# Substitutions in a minibinder against an Hpt domain-containing protein

A histidine on one helix was the most distinctive residue of the site on this target, an Hpt domain-containing protein. Hpt domains typically relay phosphoryl groups through a conserved histidine. Every structure and binding outcome here was computed, and none was measured.

Target sequence: MLSVEQCYAQLQGDYADIIRRMRTDERVEKFLAMLVRDNSFDQLKTALQQEDYETAFRAAHTLKGVLLNLSLTAQAEVISELTEVLRKQQADEKIGPLFEQASAAYAELMAGIRELLEKNE

Starting 68-residue minibinder: DEIEELKKLMEEVRELFQKIMDIFLKIIENNPKISDEEAYKYWKKLFRIFDSIMIILEEKIERLKKKQ

Predicted complex (target, then binder):
Amino acid sequence: MLSVEQCYAQLQGDYADIIRRMRTDERVEKFLAMLVRDNSFDQLKTALQQEDYETAFRAAHTLKGVLLNLSLTAQAEVISELTEVLRKQQADEKIGPLFEQASAAYAELMAGIRELLEKNE
Amino acid sequence: DEIEELKKLMEEVRELFQKIMDIFLKIIENNPKISDEEAYKYWKKLFRIFDSIMIILEEKIERLKKKQ
């Protein structure tokens, strides 16, 4: 059975920080469940496909903020580089490679959280 | 200086937002009538407000850095 602490260790998050703020694993799990439902990554992906860089920037910035609020700092760093390129809200050659990096990291994040939440239901 | 004052303000905003999120979670826990979908909707709205404030402050810091 995967604990919240083990989940954070695997994701290179800061368990000490999140538990200090949320106090219980149960509260952390509820916020992680909200992250699984969050559509900011899908909005980012769709916006980039449509070359809507204003929407892409806002989605990336929101996702970064959510990850930081959950003390998923390693994951937030991956999205942060993409977010800063998108701040200009215009096409840039770096967007493609940075999005692929962010996409791979996000998939690992989602798999880890879903494993945690399925085992604790 | 002005950049440092804005960074302190950003930290104050982060601390306030974390307290709001803790209160929000307590409300959800104590109100089982609130569905997961409704909880997510309110959670997202709170993040959008926080995010907008942080973007404003971040942009101001960036402009000041370019003047230096």
């Amino acid at each position: 059975m995967l604990s919240v602490e083990q989940c954070y260790a695997q994701l290179q998050g800061d368990y000490a920080d999140i538990i200090r703020r949320m106090r219980t694993d149960e509260r952390v799990e509820k916020f992680l469940a909200m992250l699984v439902r969050d559509n900011s990554f899908d909005q980012l992906k769709t916006a980039l496909q449509q070359e809507d860089y204003e929407t892409a920037f806002r989605a990336a910035h929101t996702l970064k903020g959510v990850l930081l609020n959950l003390s998923l700092t390693a994951q937030a760093e991956v999205i942060s580089e993409l977010t800063e390129v998108l701040r200009k809200q215009q096409a840039d050659e770096k967007i493609g490679p940075l999005f692929e990096q962010a996409s791979a990291a996000y998939a690992e994040l989602m798999a880890g959280i879903r494993e945690l939440l399925e085992k604790n239901e | 200086d002005e950049i440092e004052e804005l960074k302190k303000l950003m930290e104050e905003v982060r601390e306030l937002f974390q307290k709001i999120m803790d209160i929000f979670l307590k409300i959800i826990e104590n109100n089982p009538k609130i569905s997961d979908e409704e909880a997510y909707k309110y959670w997202k709205k709170l993040f959008r407000i926080f995010d907008s404030i942080m973007i404003i402050l971040e942009e101001k810091i960036e402009r000041l850095k370019k003047k230096q």

Each mutant was made from the baseline, the best design up to that point, and compared with it.

## The His61 and Arg27 contacts

Asp51→Ile changed a residue on binder helix 2 that lay against target His61 and Thr62 and hydrogen-bonded to both. Under this substitution, predicted affinity moved sharply downward. The binder could no longer be placed reliably, probably because isoleucine cannot supply those hydrogen bonds.

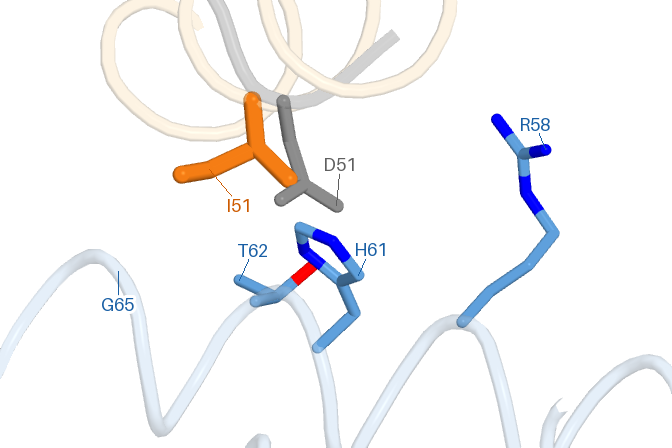
Asp51→Ile is shown with the old side chain in gray, the new one in orange, and target Arg58, His61, Thr62 and Gly65 in blue. Here and below, any dashes link polar atoms that lie close in one sampled model; the text goes by what most predictions agree on, which may be fewer bonds.

Glu29→Asp shortened the helix 1 residue that formed a salt bridge with target Arg27. The computed binding outlook was negative. The bridge survived and binder Phe47 gained contact with target Thr62, so the contacts did not explain the decline.

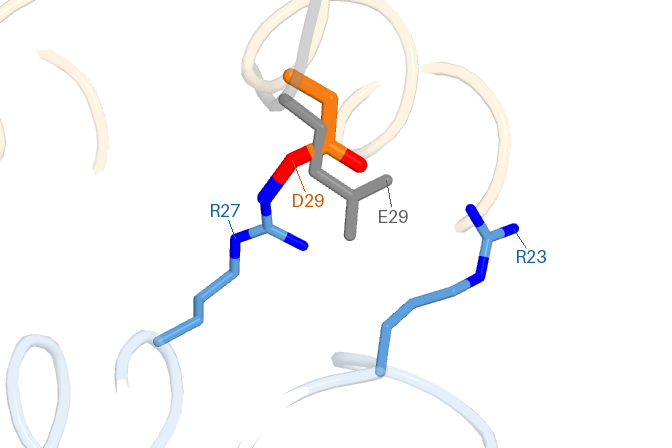
Glu29→Asp is shown near target Arg23 and Arg27, with the old binder laid onto the new pose.

Asp51→Leu again replaced the binder's hydrogen-bonding partner for target His61 and Thr62. Against the baseline, its modelled binding was judged far worse. No dependable complex emerged, suggesting that this polar spot was ill suited to a hydrocarbon of either shape.

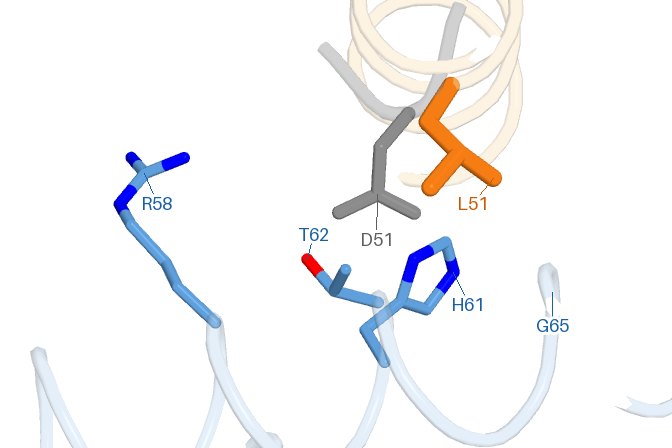
Asp51→Leu is shown with target Arg58, His61, Thr62 and Gly65.

## The Phe31 patch and the Arg87 edge

Met21→Leu altered a helix 1 residue that only grazed target Phe31 and Asn69. Predicted affinity was higher, and this mutant became the baseline. Leu21 settled against Phe31, its branched tip probably fitting the aromatic ring better than flexible methionine had.

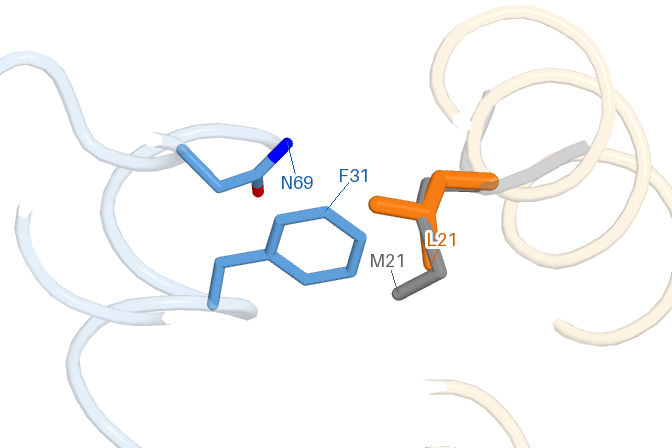
Met21→Leu is shown with target Phe31 and Asn69.

Glu29→Asp/Phe47→Asp changed both the partner of target Arg27 and a helix 2 ring that rested on target Gly65, Val66 and Asn69. The computed effect on binding was strongly unfavorable. Asp29 bridged to target Arg23 and Arg27, and Asp47 hydrogen-bonded to Asn69, but helix 1 lost packing on target Arg21, Phe31 and Met34. Putting a charge on a largely nonpolar patch was a plausible cost, although Phe47→Asp was never tested alone.

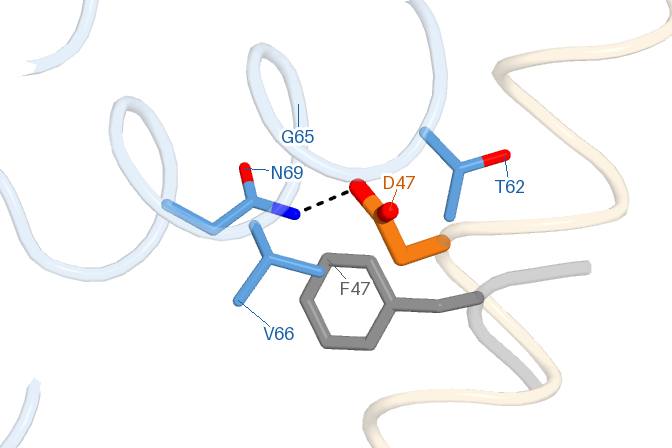
Phe47→Asp is shown with target Thr62, Gly65, Val66 and Asn69.

Glu58→Leu removed a helix 2 carboxylate that hydrogen-bonded to target His61 and formed a salt bridge with target Arg87. This substitution was expected to worsen binding. Leu58 found no lasting contact, and the binder shifted, gaining contacts at target Arg21 and Arg23 while losing others at Phe31, Met34 and Arg37. The glutamate seemed to help hold the binder in position.

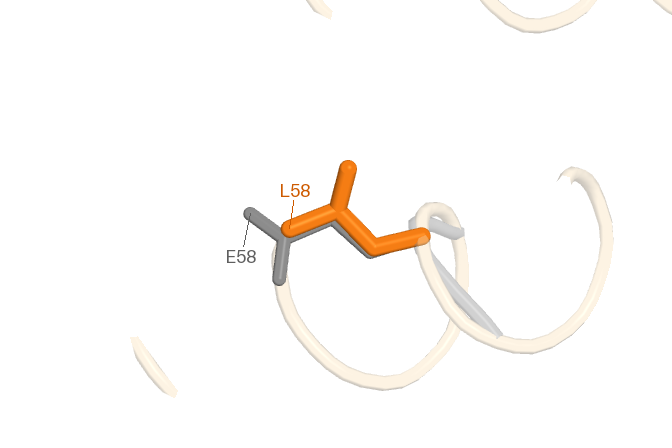
Glu58→Leu is shown with the old binder laid onto the new pose and no target residue close enough to draw.

Leu21→Val trimmed the binder side chain resting on target Phe31. With it, modelled affinity moved downward. Valine still reached Phe31, but packing was lost elsewhere, including that of binder Phe24 on target Met34. The shorter side chain may have changed how the helices sat.

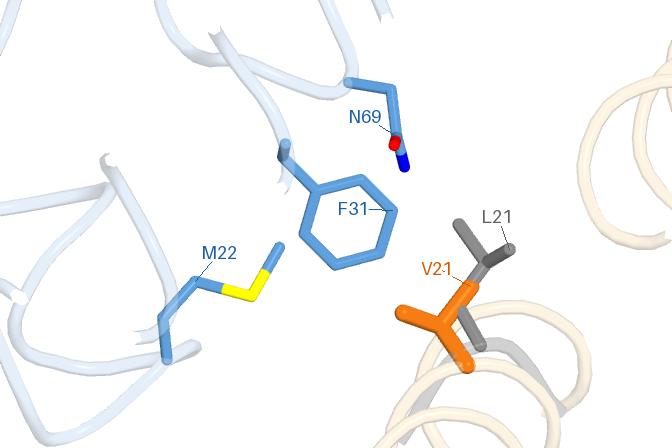
Leu21→Val is shown with target Met22, Phe31 and Asn69.

Glu29→Tyr replaced the binder glutamate that lay along target Arg27 and paired with its charge. The predicted outlook was strongly negative. Tyrosine still touched Arg27 but made no salt bridge, and despite new contacts from helix 2, helix 1 lost packing on target Arg21, Phe31 and Met34. Taken with the aspartate result, this suggested that both charge and reach mattered.

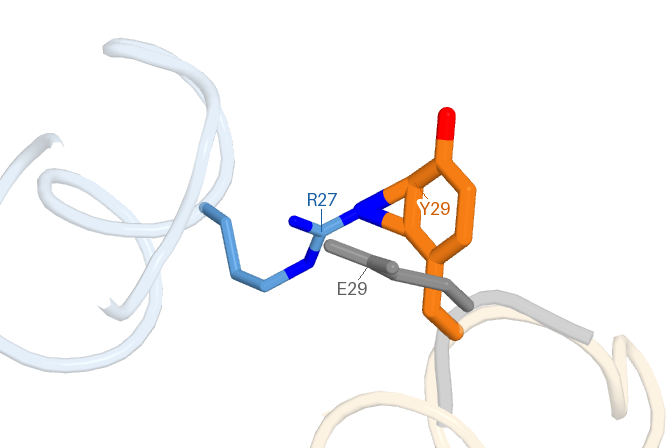
Glu29→Tyr is shown beside target Arg27, with the old binder laid onto the new pose.

Glu62→Ile changed a binder residue on helix 2 that had no consistent contact with the target. Its computed binding was judged better, and it was carried forward. Ile62 packed against target Arg87, which also gained a salt bridge from binder Glu59. Arginine has a hydrocarbon stem as well as a charged tip, and the two binder residues may have served both.

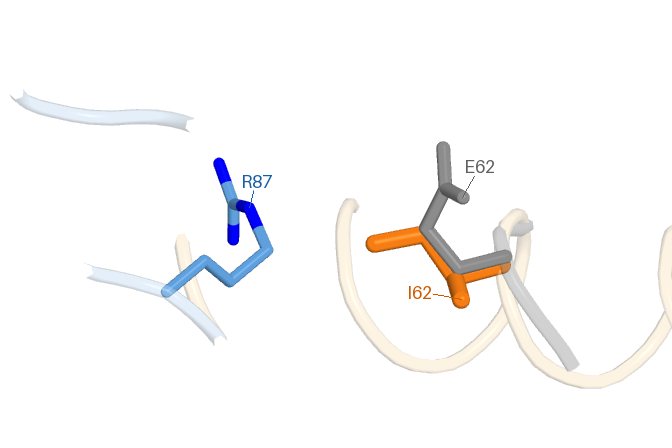
Glu62→Ile is shown beside target Arg87.

## The surfaces around Thr62 and Met34

Asp51→Thr replaced the binder aspartate, which in this baseline touched target His61 and Thr62 and hydrogen-bonded to the latter. Predicted affinity was far lower. The complex could not be modelled with confidence, so polarity alone appeared insufficient. Threonine branches next to the backbone, which may have crowded the site or strained the helix.

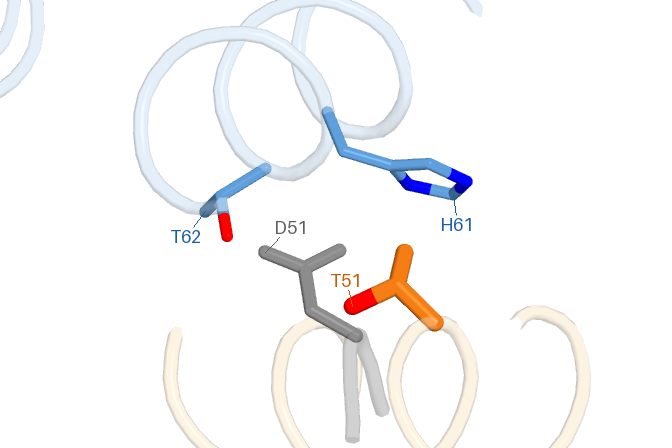
Asp51→Thr is shown with target His61 and Thr62.

Phe24→Tyr added a hydroxyl to the helix 1 ring that leaned on target Met34. The modelled effect on binding was unfavorable. Tyr24 only brushed Met34, although binder Gln18 gained a hydrogen bond to target Asn69. The more polar ring was probably a poorer match for methionine.

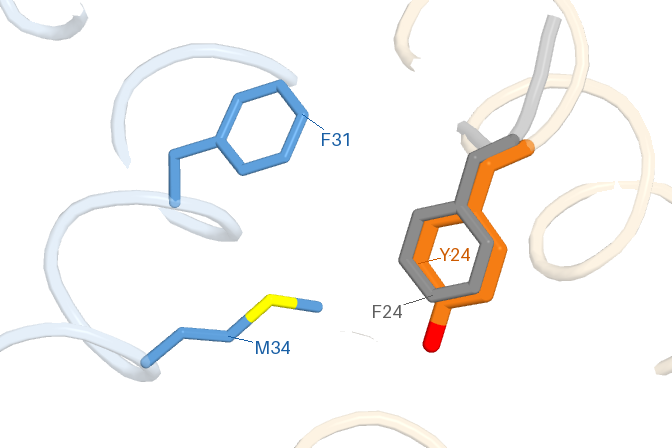
Phe24→Tyr is shown with target Phe31 and Met34.

Asp22→Met/Tyr40→Ile changed both binder helices. Asp22 had scarcely reached target Arg21 and Arg27, while Tyr40 had lain against target Met34, Arg37 and Asp38, hydrogen-bonding to the last. The pair was expected to improve binding and entered the baseline.

The new methionine packed against the target's own Met22 and Arg27, and Ile40 kept the Met34 and Arg37 contacts. Binder Phe17 and Leu21 gained contact with target Asn69. Target Asp38 gained a hydrogen bond from binder Trp43 but lost its salt bridge with binder Lys44. Broader nonpolar packing may have helped, though neither substitution could be credited separately.

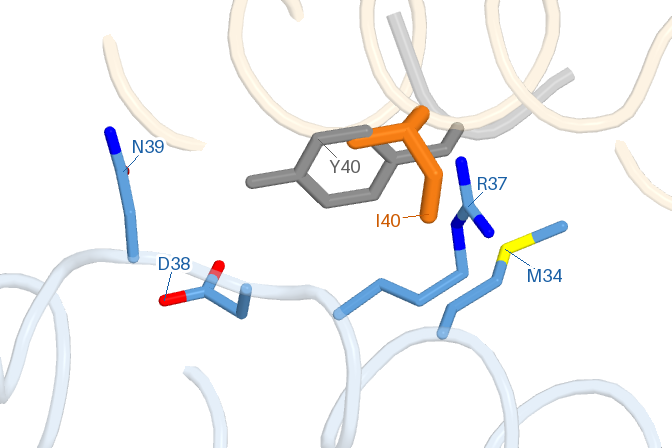
Tyr40→Ile is shown with target Met34, Arg37, Asp38 and Asn39.

## The charged rim and the middle of helix 2

Gln18→Glu/Met54→Leu altered one binder residue that rested on target Arg21 and another that skimmed target His61. Under these substitutions, computed affinity fell. Glu18 added a salt bridge to Arg21 and Leu54 stayed marginal, while the newly gained Asn69 packing and Asp38 hydrogen bond disappeared. Those losses may have outweighed the bridge, but the responsible substitution was not isolated.

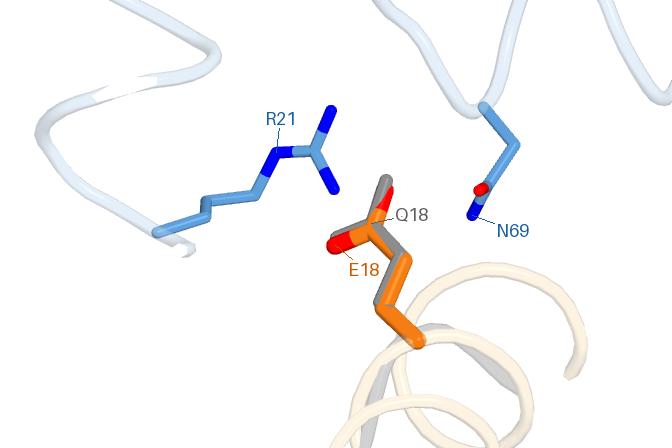
Gln18→Glu is shown with target Arg21 and Asn69.

Trp43→Leu/Asp51→Thr changed two helix 2 residues. Trp43 had covered target Phe31, Met34 and Val66 and hydrogen-bonded to Asp38, while Asp51 had bonded to target His61 and Thr62. The predicted binding outlook was negative. Leu43 kept Phe31 and Met34 but lost Val66 and Asp38, and Thr51 touched His61 but hydrogen-bonded only to Thr62. Either loss could have contributed, and the contacts did not explain why threonine allowed a defined complex this time.

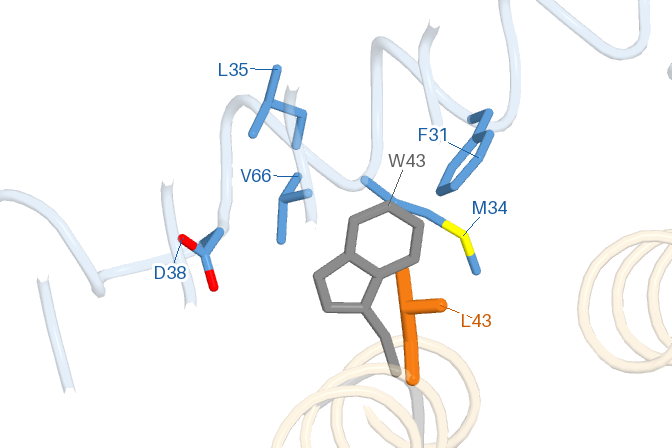
Trp43→Leu is shown with target Phe31, Met34, Leu35, Asp38 and Val66.

Asp51→Ser shrank the binder residue that hydrogen-bonded to target His61 and Thr62, including the Thr62 backbone. Its modelled binding was judged better, and it became the baseline. Ser51 kept hydrogen bonds to both residues, although binder Met22 lost contact with target Arg27 and binder Lys44 lost a bond to target Asn39. A charge was apparently unnecessary here, and the likely advantage was a small polar group without threonine's extra methyl.

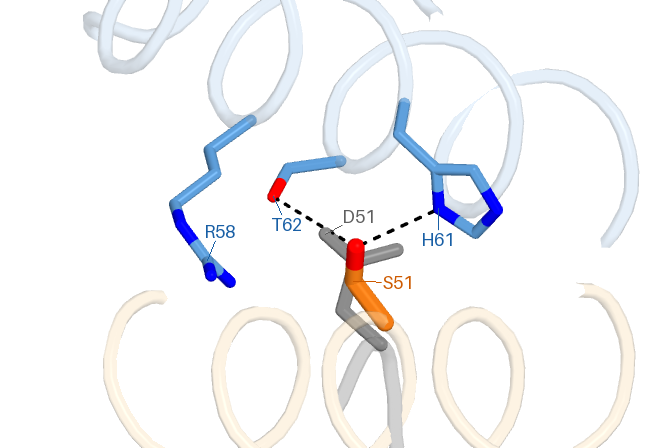
Asp51→Ser is shown with target Arg58, His61 and Thr62.

Asp36→Glu lengthened a helix 2 residue that only just reached target Arg37. It was expected to leave binding about the same, and it was not kept. Glu36 formed a salt bridge with Arg37, perhaps too exposed to water to add much.

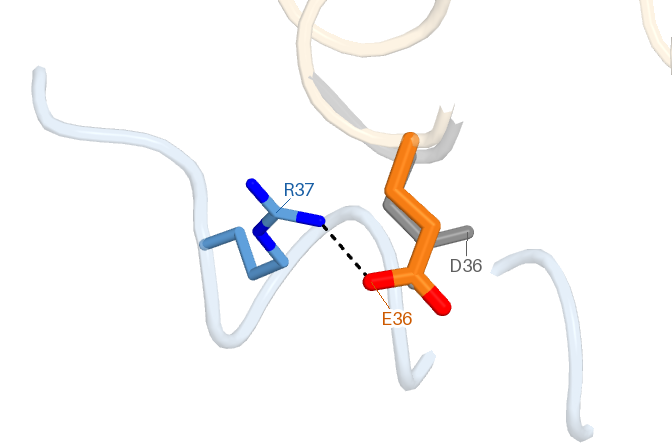
Asp36→Glu is shown beside target Arg37.

## The whole interface

The best design carried Met21→Leu/Asp22→Met/Tyr40→Ile/Asp51→Ser/Glu62→Ile. It was predicted to bind far better than the starting design, with a confidently modelled interface.

Final sequence: DEIEELKKLMEEVRELFQKILMIFLKIIENNPKISDEEAIKYWKKLFRIFSSIMIILEEKIIRLKKKQ

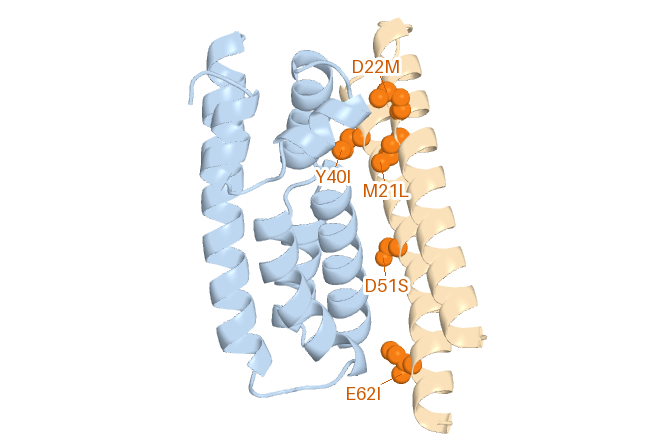
The final complex is shown with the target in pale blue, the binder in pale orange, and side chains that differ from the start as orange spheres.

The predictions favored nonpolar cover over target Phe31, Met34, Gly65 and Val66, supplied by binder Leu21, Phe24, Leu25, Trp43 and Phe47. Leucine did better than methionine or valine at 21, and phenylalanine better than tyrosine at 24. Support for the rings at 43 and 47, and for binder Met22 and Ile40, came only from contacts and double mutants, and Leu25 was never varied.

Facing target His61 and Thr62, they favored a small hydrogen-bonding residue at binder position 51, with serine ahead of aspartate. They also favored glutamate at 29 for target Arg27, glutamate at 58 for target His61 and Arg87, and isoleucine at 62 against that same arginine.

The predictions argued against isoleucine, leucine or threonine at 51, against shortening Glu29, and against trading the glutamate at 29 or 58 for a bulky uncharged residue. An added salt bridge at the rim was not enough by itself to raise predicted affinity.